The starting design is a nanobody that sits against a translation elongation factor-like protein, mainly through its CDR2 and CDR3 loops. All structures and effects on binding described here are computed, not observed in experiments.

Target sequence: MTTKKDKNDANKKAGKPAGDLPRTPIADITPEQQIVGATFLGKVSHYFSHLHVFGVPLEAPLAVGDTIRVKGHTTDLTQKVEHMQVDHLSVQSAAPGETAAVQVADKVRPGDAVYKV

Starting nanobody: QVQLQESGGGLVQAGGSLRLSCAASGSISSTRPRGWYRQAPGKEREFVAGIGRRGSTKYADSVKGRFTISRDNAKNTVYLQMNSLKPEDTAVYYCAVILLWWTTPDGRSYYDVDYWGQGTQVTVSS

Modelled complex:
Amino acid sequence: MTTKKDKNDANKKAGKPAGDLPRTPIADITPEQQIVGATFLGKVSHYFSHLHVFGVPLEAPLAVGDTIRVKGHTTDLTQKVEHMQVDHLSVQSAAPGETAAVQVADKVRPGDAVYKV
Amino acid sequence: QVQLQESGGGLVQAGGSLRLSCAASGSISSTRPRGWYRQAPGKEREFVAGIGRRGSTKYADSVKGRFTISRDNAKNTVYLQMNSLKPEDTAVYYCAVILLWWTTPDGRSYYDVDYWGQGTQVTVSS
Repeated sequence: MTTKKDKNDANKKAGKPAGDLPRTPIADITPEQQIVGATFLGKVSHYFSHLHVFGVPLEAPLAVGDTIRVKGHTTDLTQKVEHMQVDHLSVQSAAPGETAAVQVADKVRPGDAVYKV
Repeated sequence: QVQLQESGGGLVQAGGSLRLSCAASGSISSTRPRGWYRQAPGKEREFVAGIGRRGSTKYADSVKGRFTISRDNAKNTVYLQMNSLKPEDTAVYYCAVILLWWTTPDGRSYYDVDYWGQGTQVTVSS
């Protein structure tokens, strides 16, 4: 049973029509994290290391079967999404504004950029 | 600055009911997952109930069937209806905004909490 907190709440910013969610500005994605031509999904918010599961507050849609790439200072992995949850429920797809929990083959770190490739 | 404010705690006799409320600051999106946790003196804080963005709920075994979590997104408020209270329910109850929530195939849930409330005391006398 794990209870942790992260003081960084990214749900702040611009105007708020339904579905108009905060987007990570390109300037906050380091050059080493950028992937030209791929859809940016969001940044890793948390990683459960003993489960190999990370969370990403989505800025674009993600589905089981999509291929993702996770890039950070020490991270560069590419894999298919085999299993995904939203708020403890296994799902086949997740929408912008939801936090997707995704199982990964290797370690990722909070702040790593996540792309759909 | 206070991000989450609990209310509705108090003293109640065993078998009684209480309804806890937790109002969130407008800066916290009203659809983010919420949870209730509790901590008795000398014990670790434990999960009580959670409600996800899509409305899914989960309860600790010790409260299942007695407690109900619900939310009102328009008021940015989450509730815990506590029925059939027992002395072992005595604790400080905290609401939380859940950042990440995963459940393993055996049903065990793992949470990371973004914000904690200040807590409200519930005391159940026999």

Residues are numbered sequentially along each chain. In CDR3, the binder's Leu100, Trp102 and Tyr110 cover a largely hydrophobic patch around the target's Phe48, while Trp101 lies along the target loop bearing Asp87 and His88. CDR2 meets that loop too, and its Arg54 forms a salt bridge with the target's Glu98.

What happens on changing the binder's Trp102 to Tyr?

The change is predicted to be helpful, and this design becomes the incumbent. The smaller CDR3 ring keeps the target's Val53, Gln85 and Ala101, trades Phe48 for Leu51, and hydrogen-bonds to Gln103. As the pose shifts, the binder's Leu99 and Thr104 also gain contacts, so the benefit may come from how the whole loop settles.

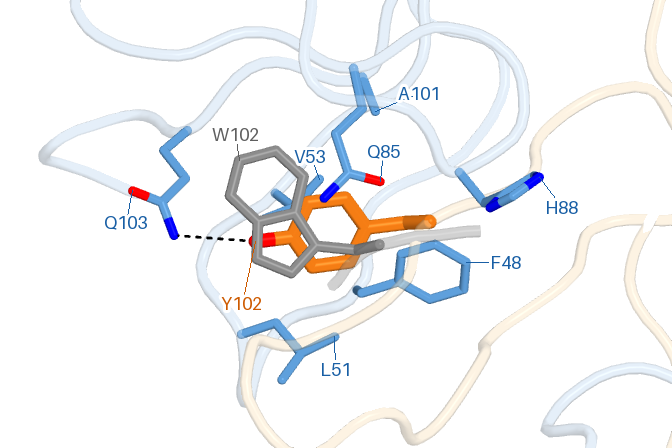
Trp102 to Tyr, with the old side chain gray, the new one orange, and target residues including Phe48, Leu51 and Gln103 blue. Only one of the repeated predictions is pictured each time, with dashes for its possible hydrogen bonds; some don't hold up in repeat predictions, and the text doesn't count them.

With Tyr102 in place, how does Ser109 to Pro fare?

It is predicted to be very harmful. Neither residue makes steady contact with the target, so contacts do not explain the loss. Proline may restrict the shape of CDR3.

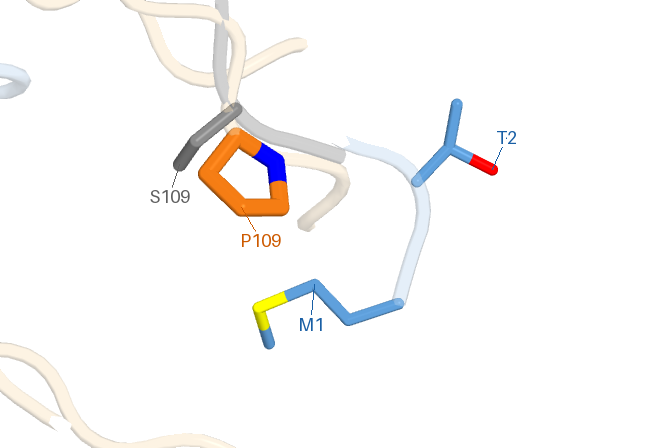
Ser109 to Pro, shown with the target's Met1 and Thr2.

What does Tyr110 to Gln do in CDR3?

This change is also predicted to be strongly harmful. Glutamine still touches the target's Phe48 and Leu51 and now hydrogen-bonds to His50, while the binder's Tyr102 gains Phe48 but loses its bond to Gln103. A polar amide may be a poor cover for this hydrophobic surface.

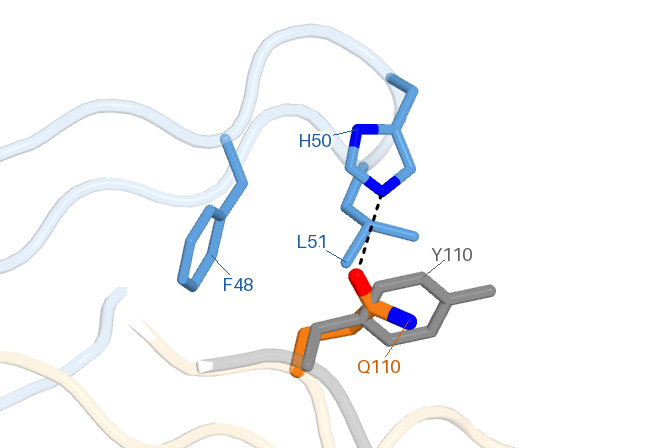
Tyr110 to Gln beside the target's Phe48, His50 and Leu51, with the old binder laid onto the new pose.

How about Asp112 to Ala, further along CDR3?

Alanine is predicted to be helpful, and it joins Tyr102 in the incumbent. Aspartate rests only against the target's His46, whereas alanine, in a shifted pose, also reaches Phe48. The binder's Tyr102 picks up Phe48 too, although it and Leu99 each give up a hydrogen bond. Removing a charge beside an aromatic patch plausibly outweighs those losses.

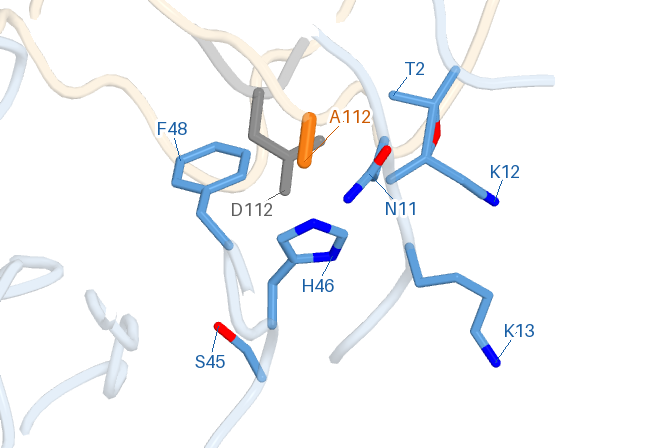
Asp112 to Ala, with target residues including Ser45, His46 and Phe48.

What follows from Trp101 to Arg?

The result is predicted to be very harmful. Arginine stays against the target's Asp87 and His88 and adds a salt bridge to Asp87, but the pose moves and this CDR3 position loses its backbone pairing with His88. Neither the charge pair nor new hydrogen bonds from its neighbours seem to replace the fit of tryptophan.

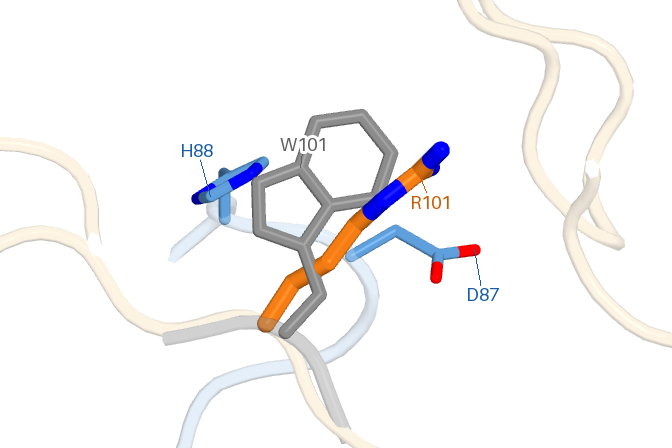
Trp101 to Arg beside the target's Asp87 and His88.

How does the interface respond to Leu100 to Phe?

The change is predicted to be severely harmful. The ring at this CDR3 position reaches the target's Val53 and Phe54 but leaves His46, and the binder's Tyr102 and Ala112 both come off Phe48. Its bulk probably disturbs the packing of its neighbours.

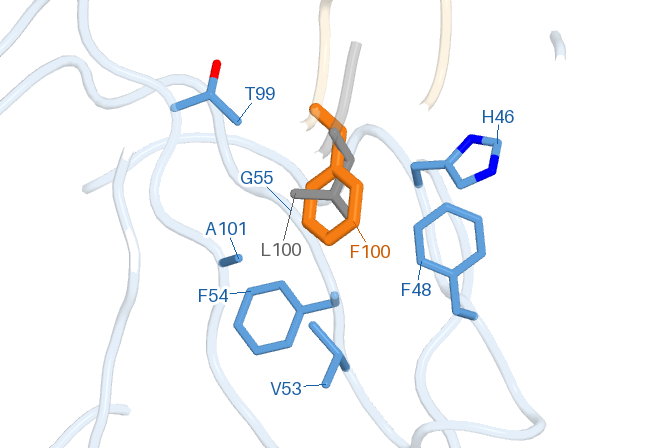
Leu100 to Phe among the target's His46, Phe48, Val53 and Phe54.

In CDR2, what is the effect of Arg54 to Ser?

It is predicted to be harmful. Arginine pairs with the target's Glu98 and hydrogen-bonds to the backbone of Ser93. Serine, short and uncharged, holds neither and the pose shifts, which suggests that these polar links help anchor CDR2.

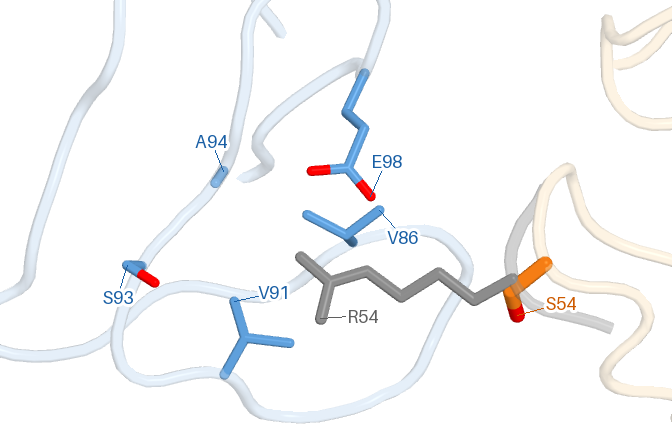
Arg54 to Ser, with target residues including Ser93 and Glu98.

Does Arg108 to Lys make a difference?

It is predicted to be harmless but brings no gain, so the incumbent stays. The swap preserves the charge at a CDR3 position where neither residue steadily touches the target.

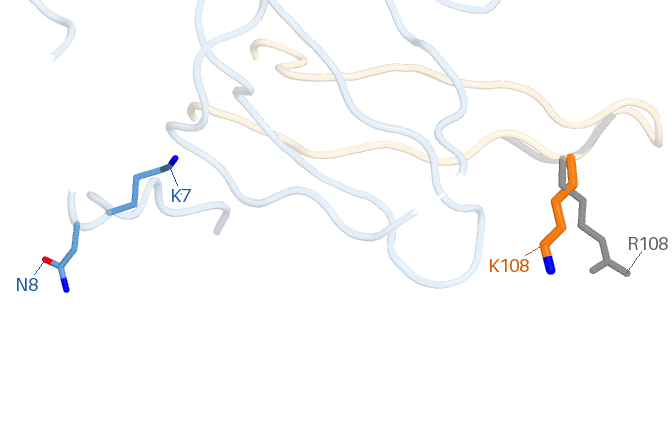
Arg108 to Lys, shown with the target's Lys7 and Asn8.

What comes of Thr103 to Val in CDR3?

Valine is predicted to be harmless, though it is not carried forward. Despite a shift in pose, it keeps the backbone hydrogen bond to the target's Gln85 and the contact with His88. The two side chains have similar shapes, and the hydroxyl appears dispensable.

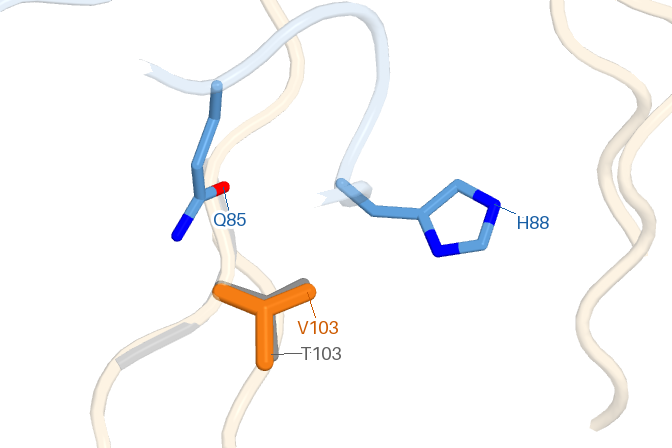
Thr103 to Val beside the target's Gln85 and His88.

How does Tyr110 to Val compare with the incumbent?

The change is predicted to be harmless, and the incumbent stands. Valine still covers the target's Phe48 and Leu51 but lets go of His50, and in the shifted pose the binder's Tyr102 leaves Ala101. Set beside glutamine, this suggests that nonpolar contact matters more here than a ring, although glutamine was tested without Ala112.

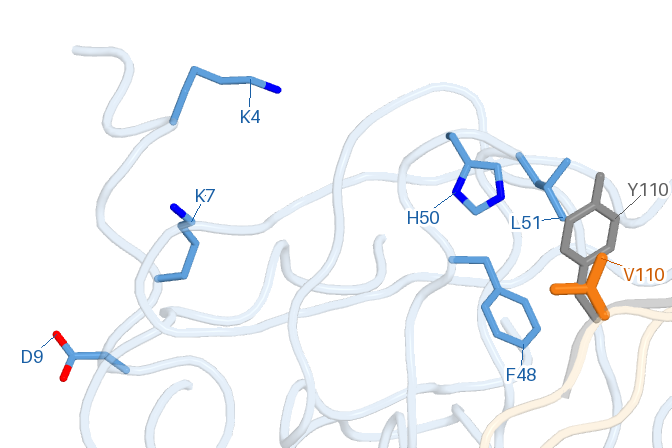
Tyr110 to Val, with target residues including Phe48, His50 and Leu51.

And Val113 to Asn, near the end of CDR3?

This too is predicted to be harmless, and it is not adopted. Val113 pairs with the backbone of the target's Lys5 in the starting design, but has no lasting contact in the incumbent, and asparagine finds none. The pose adjusts around the target's Ser45 and His46 at no evident cost.

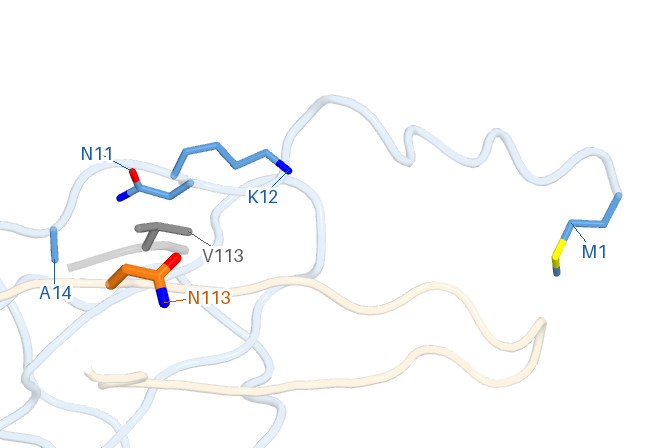
Val113 to Asn, shown with the target's Met1, Asn11, Lys12 and Ala14.

What happens with Thr103 to Pro?

Proline is predicted to be very harmful. Threonine contacts the target's Gln85 and His88, but the new design cannot be placed reliably, so its contacts are unknown. Unlike threonine and valine, proline lacks a backbone NH and constrains the chain, which may disrupt the bond to Gln85 or the shape of CDR3.

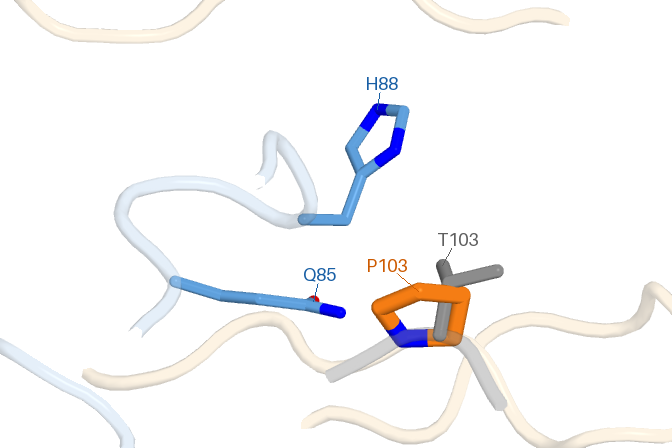
Thr103 to Pro, shown with the target's Gln85 and His88.

How does CDR2 take Arg53 to Lys?

The swap is predicted to be harmless, without displacing the incumbent. Lysine retains the backbone hydrogen bond to the target's Asp87 and still lies against Gly97 and Glu98. Arginine's hydrogen bond to the Gly97 backbone disappears, apparently with little consequence.

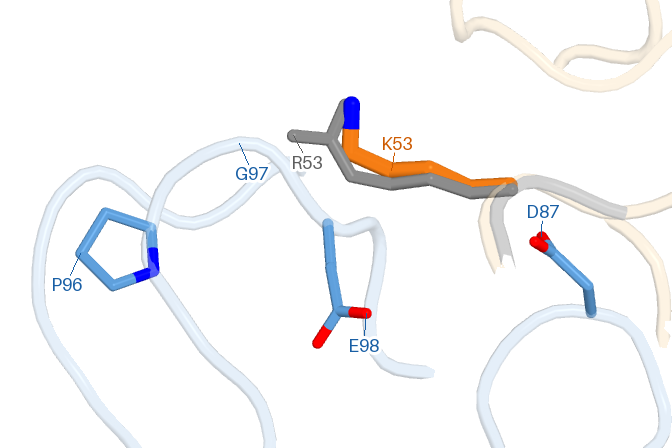
Arg53 to Lys beside the target's Asp87, Gly97 and Glu98.

What about Ser56 to Pro in the same loop?

Here proline is predicted to be harmless, though serine is retained. The pose shifts, and the residue keeps the target's Leu89 while losing both packing and a hydrogen bond with His88. That link seems not to be essential.

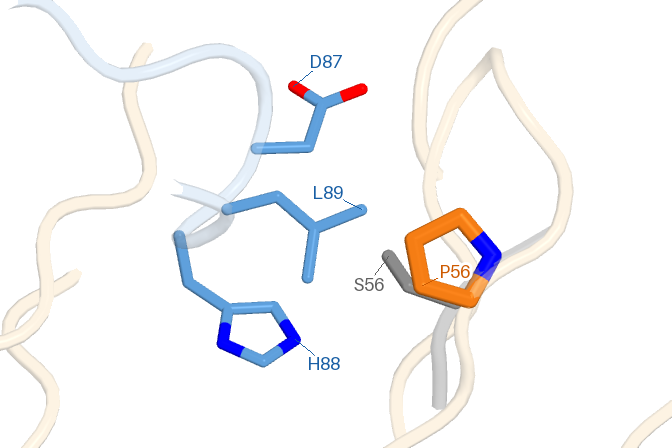
Ser56 to Pro, with the target's Asp87, His88 and Leu89.

Where does Gly52 to Asn lead?

It is predicted to be harmful. This CDR2 glycine only grazes the target's Asp87, whereas asparagine presses against it and hydrogen-bonds to its backbone. However, the pose moves, and the binder's Arg53 and Arg54 lose their hydrogen bonds to Asp87 and Ser93, respectively. The added side chain may crowd out better interactions.

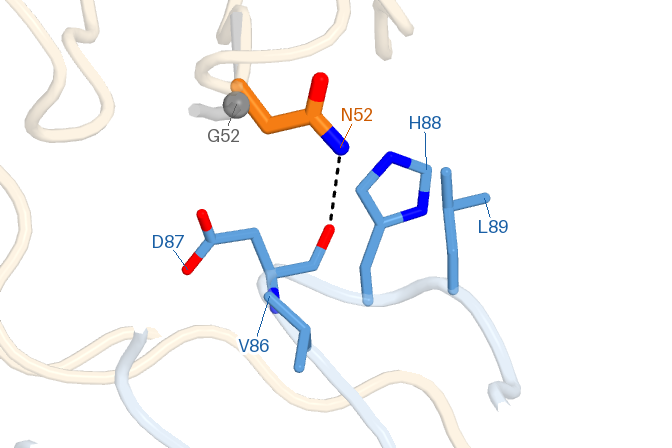
Gly52 to Asn beside the target's Val86, Asp87, His88 and Leu89.

How does the design with Trp101 to Met fare?

Methionine is predicted to be harmful. Like arginine, it touches the target's Asp87 and His88 but loses the backbone pairing with His88, and contacts rearrange elsewhere as the pose shifts. The broad, rigid tryptophan ring may position CDR3 in a way these flexible side chains cannot.

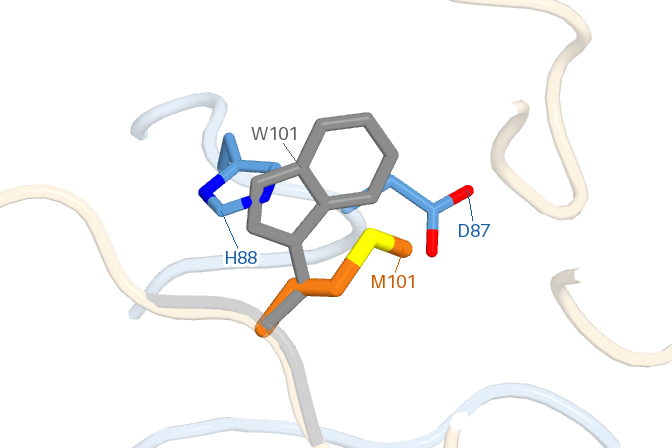
Trp101 to Met beside the target's Asp87 and His88.

What is the effect of Tyr102 to Ile?

The change is predicted to be harmful. Isoleucine keeps the target's Phe48, Leu51 and Val53 but misses Gln85 and Ala101. Both tyrosine and tryptophan reach those residues, suggesting that this CDR3 site needs the span of an aromatic ring.

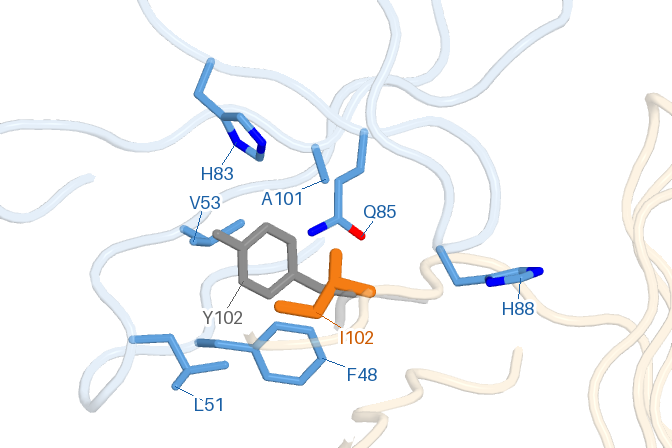
Tyr102 to Ile, with target residues including Phe48, Val53, Gln85 and Ala101.

Which design comes out best overall?

It combines Trp102 to Tyr with Asp112 to Ala. It is predicted to be far better than the starting design, and its interface is modelled with confidence.

Final nanobody: QVQLQESGGGLVQAGGSLRLSCAASGSISSTRPRGWYRQAPGKEREFVAGIGRRGSTKYADSVKGRFTISRDNAKNTVYLQMNSLKPEDTAVYYCAVILLWYTTPDGRSYYAVDYWGQGTQVTVSS

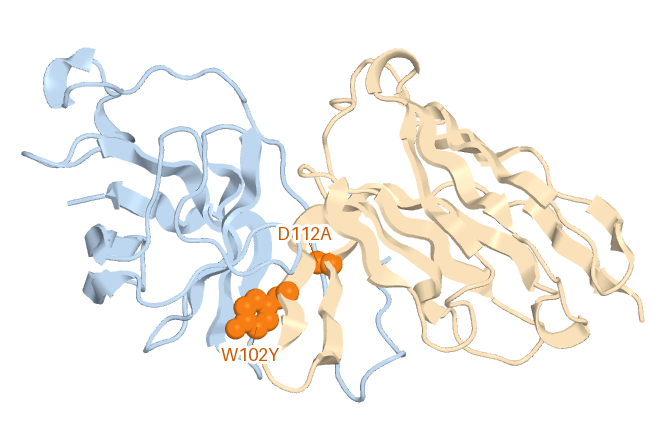
The final complex, with the target pale blue, the binder pale orange, and the changed side chains Tyr102 and Ala112 as orange spheres.

What does this target want from a binder?

Around the target's Phe48, the predictions favor closely fitted, mostly nonpolar binder side chains: leucine at 100, tyrosine at 102, tyrosine or valine at 110, and small, uncharged alanine at 112. Along the target's Asp87 and His88, they favor tryptophan at binder position 101, threonine or valine at 103, and glycine at 52, with Arg54 reaching across to the target's Glu98. Binder positions 53, 56, 108 and 113 tolerate the changes tried.

The predictions argue against proline at 103 or 109, extra bulk at 52 or 100, a polar amide at 110, a short side chain at 54, and losing the ring at 101 or 102. They tend to favor preserving packing and backbone pairing over adding a hydrogen bond or salt bridge that unsettles them.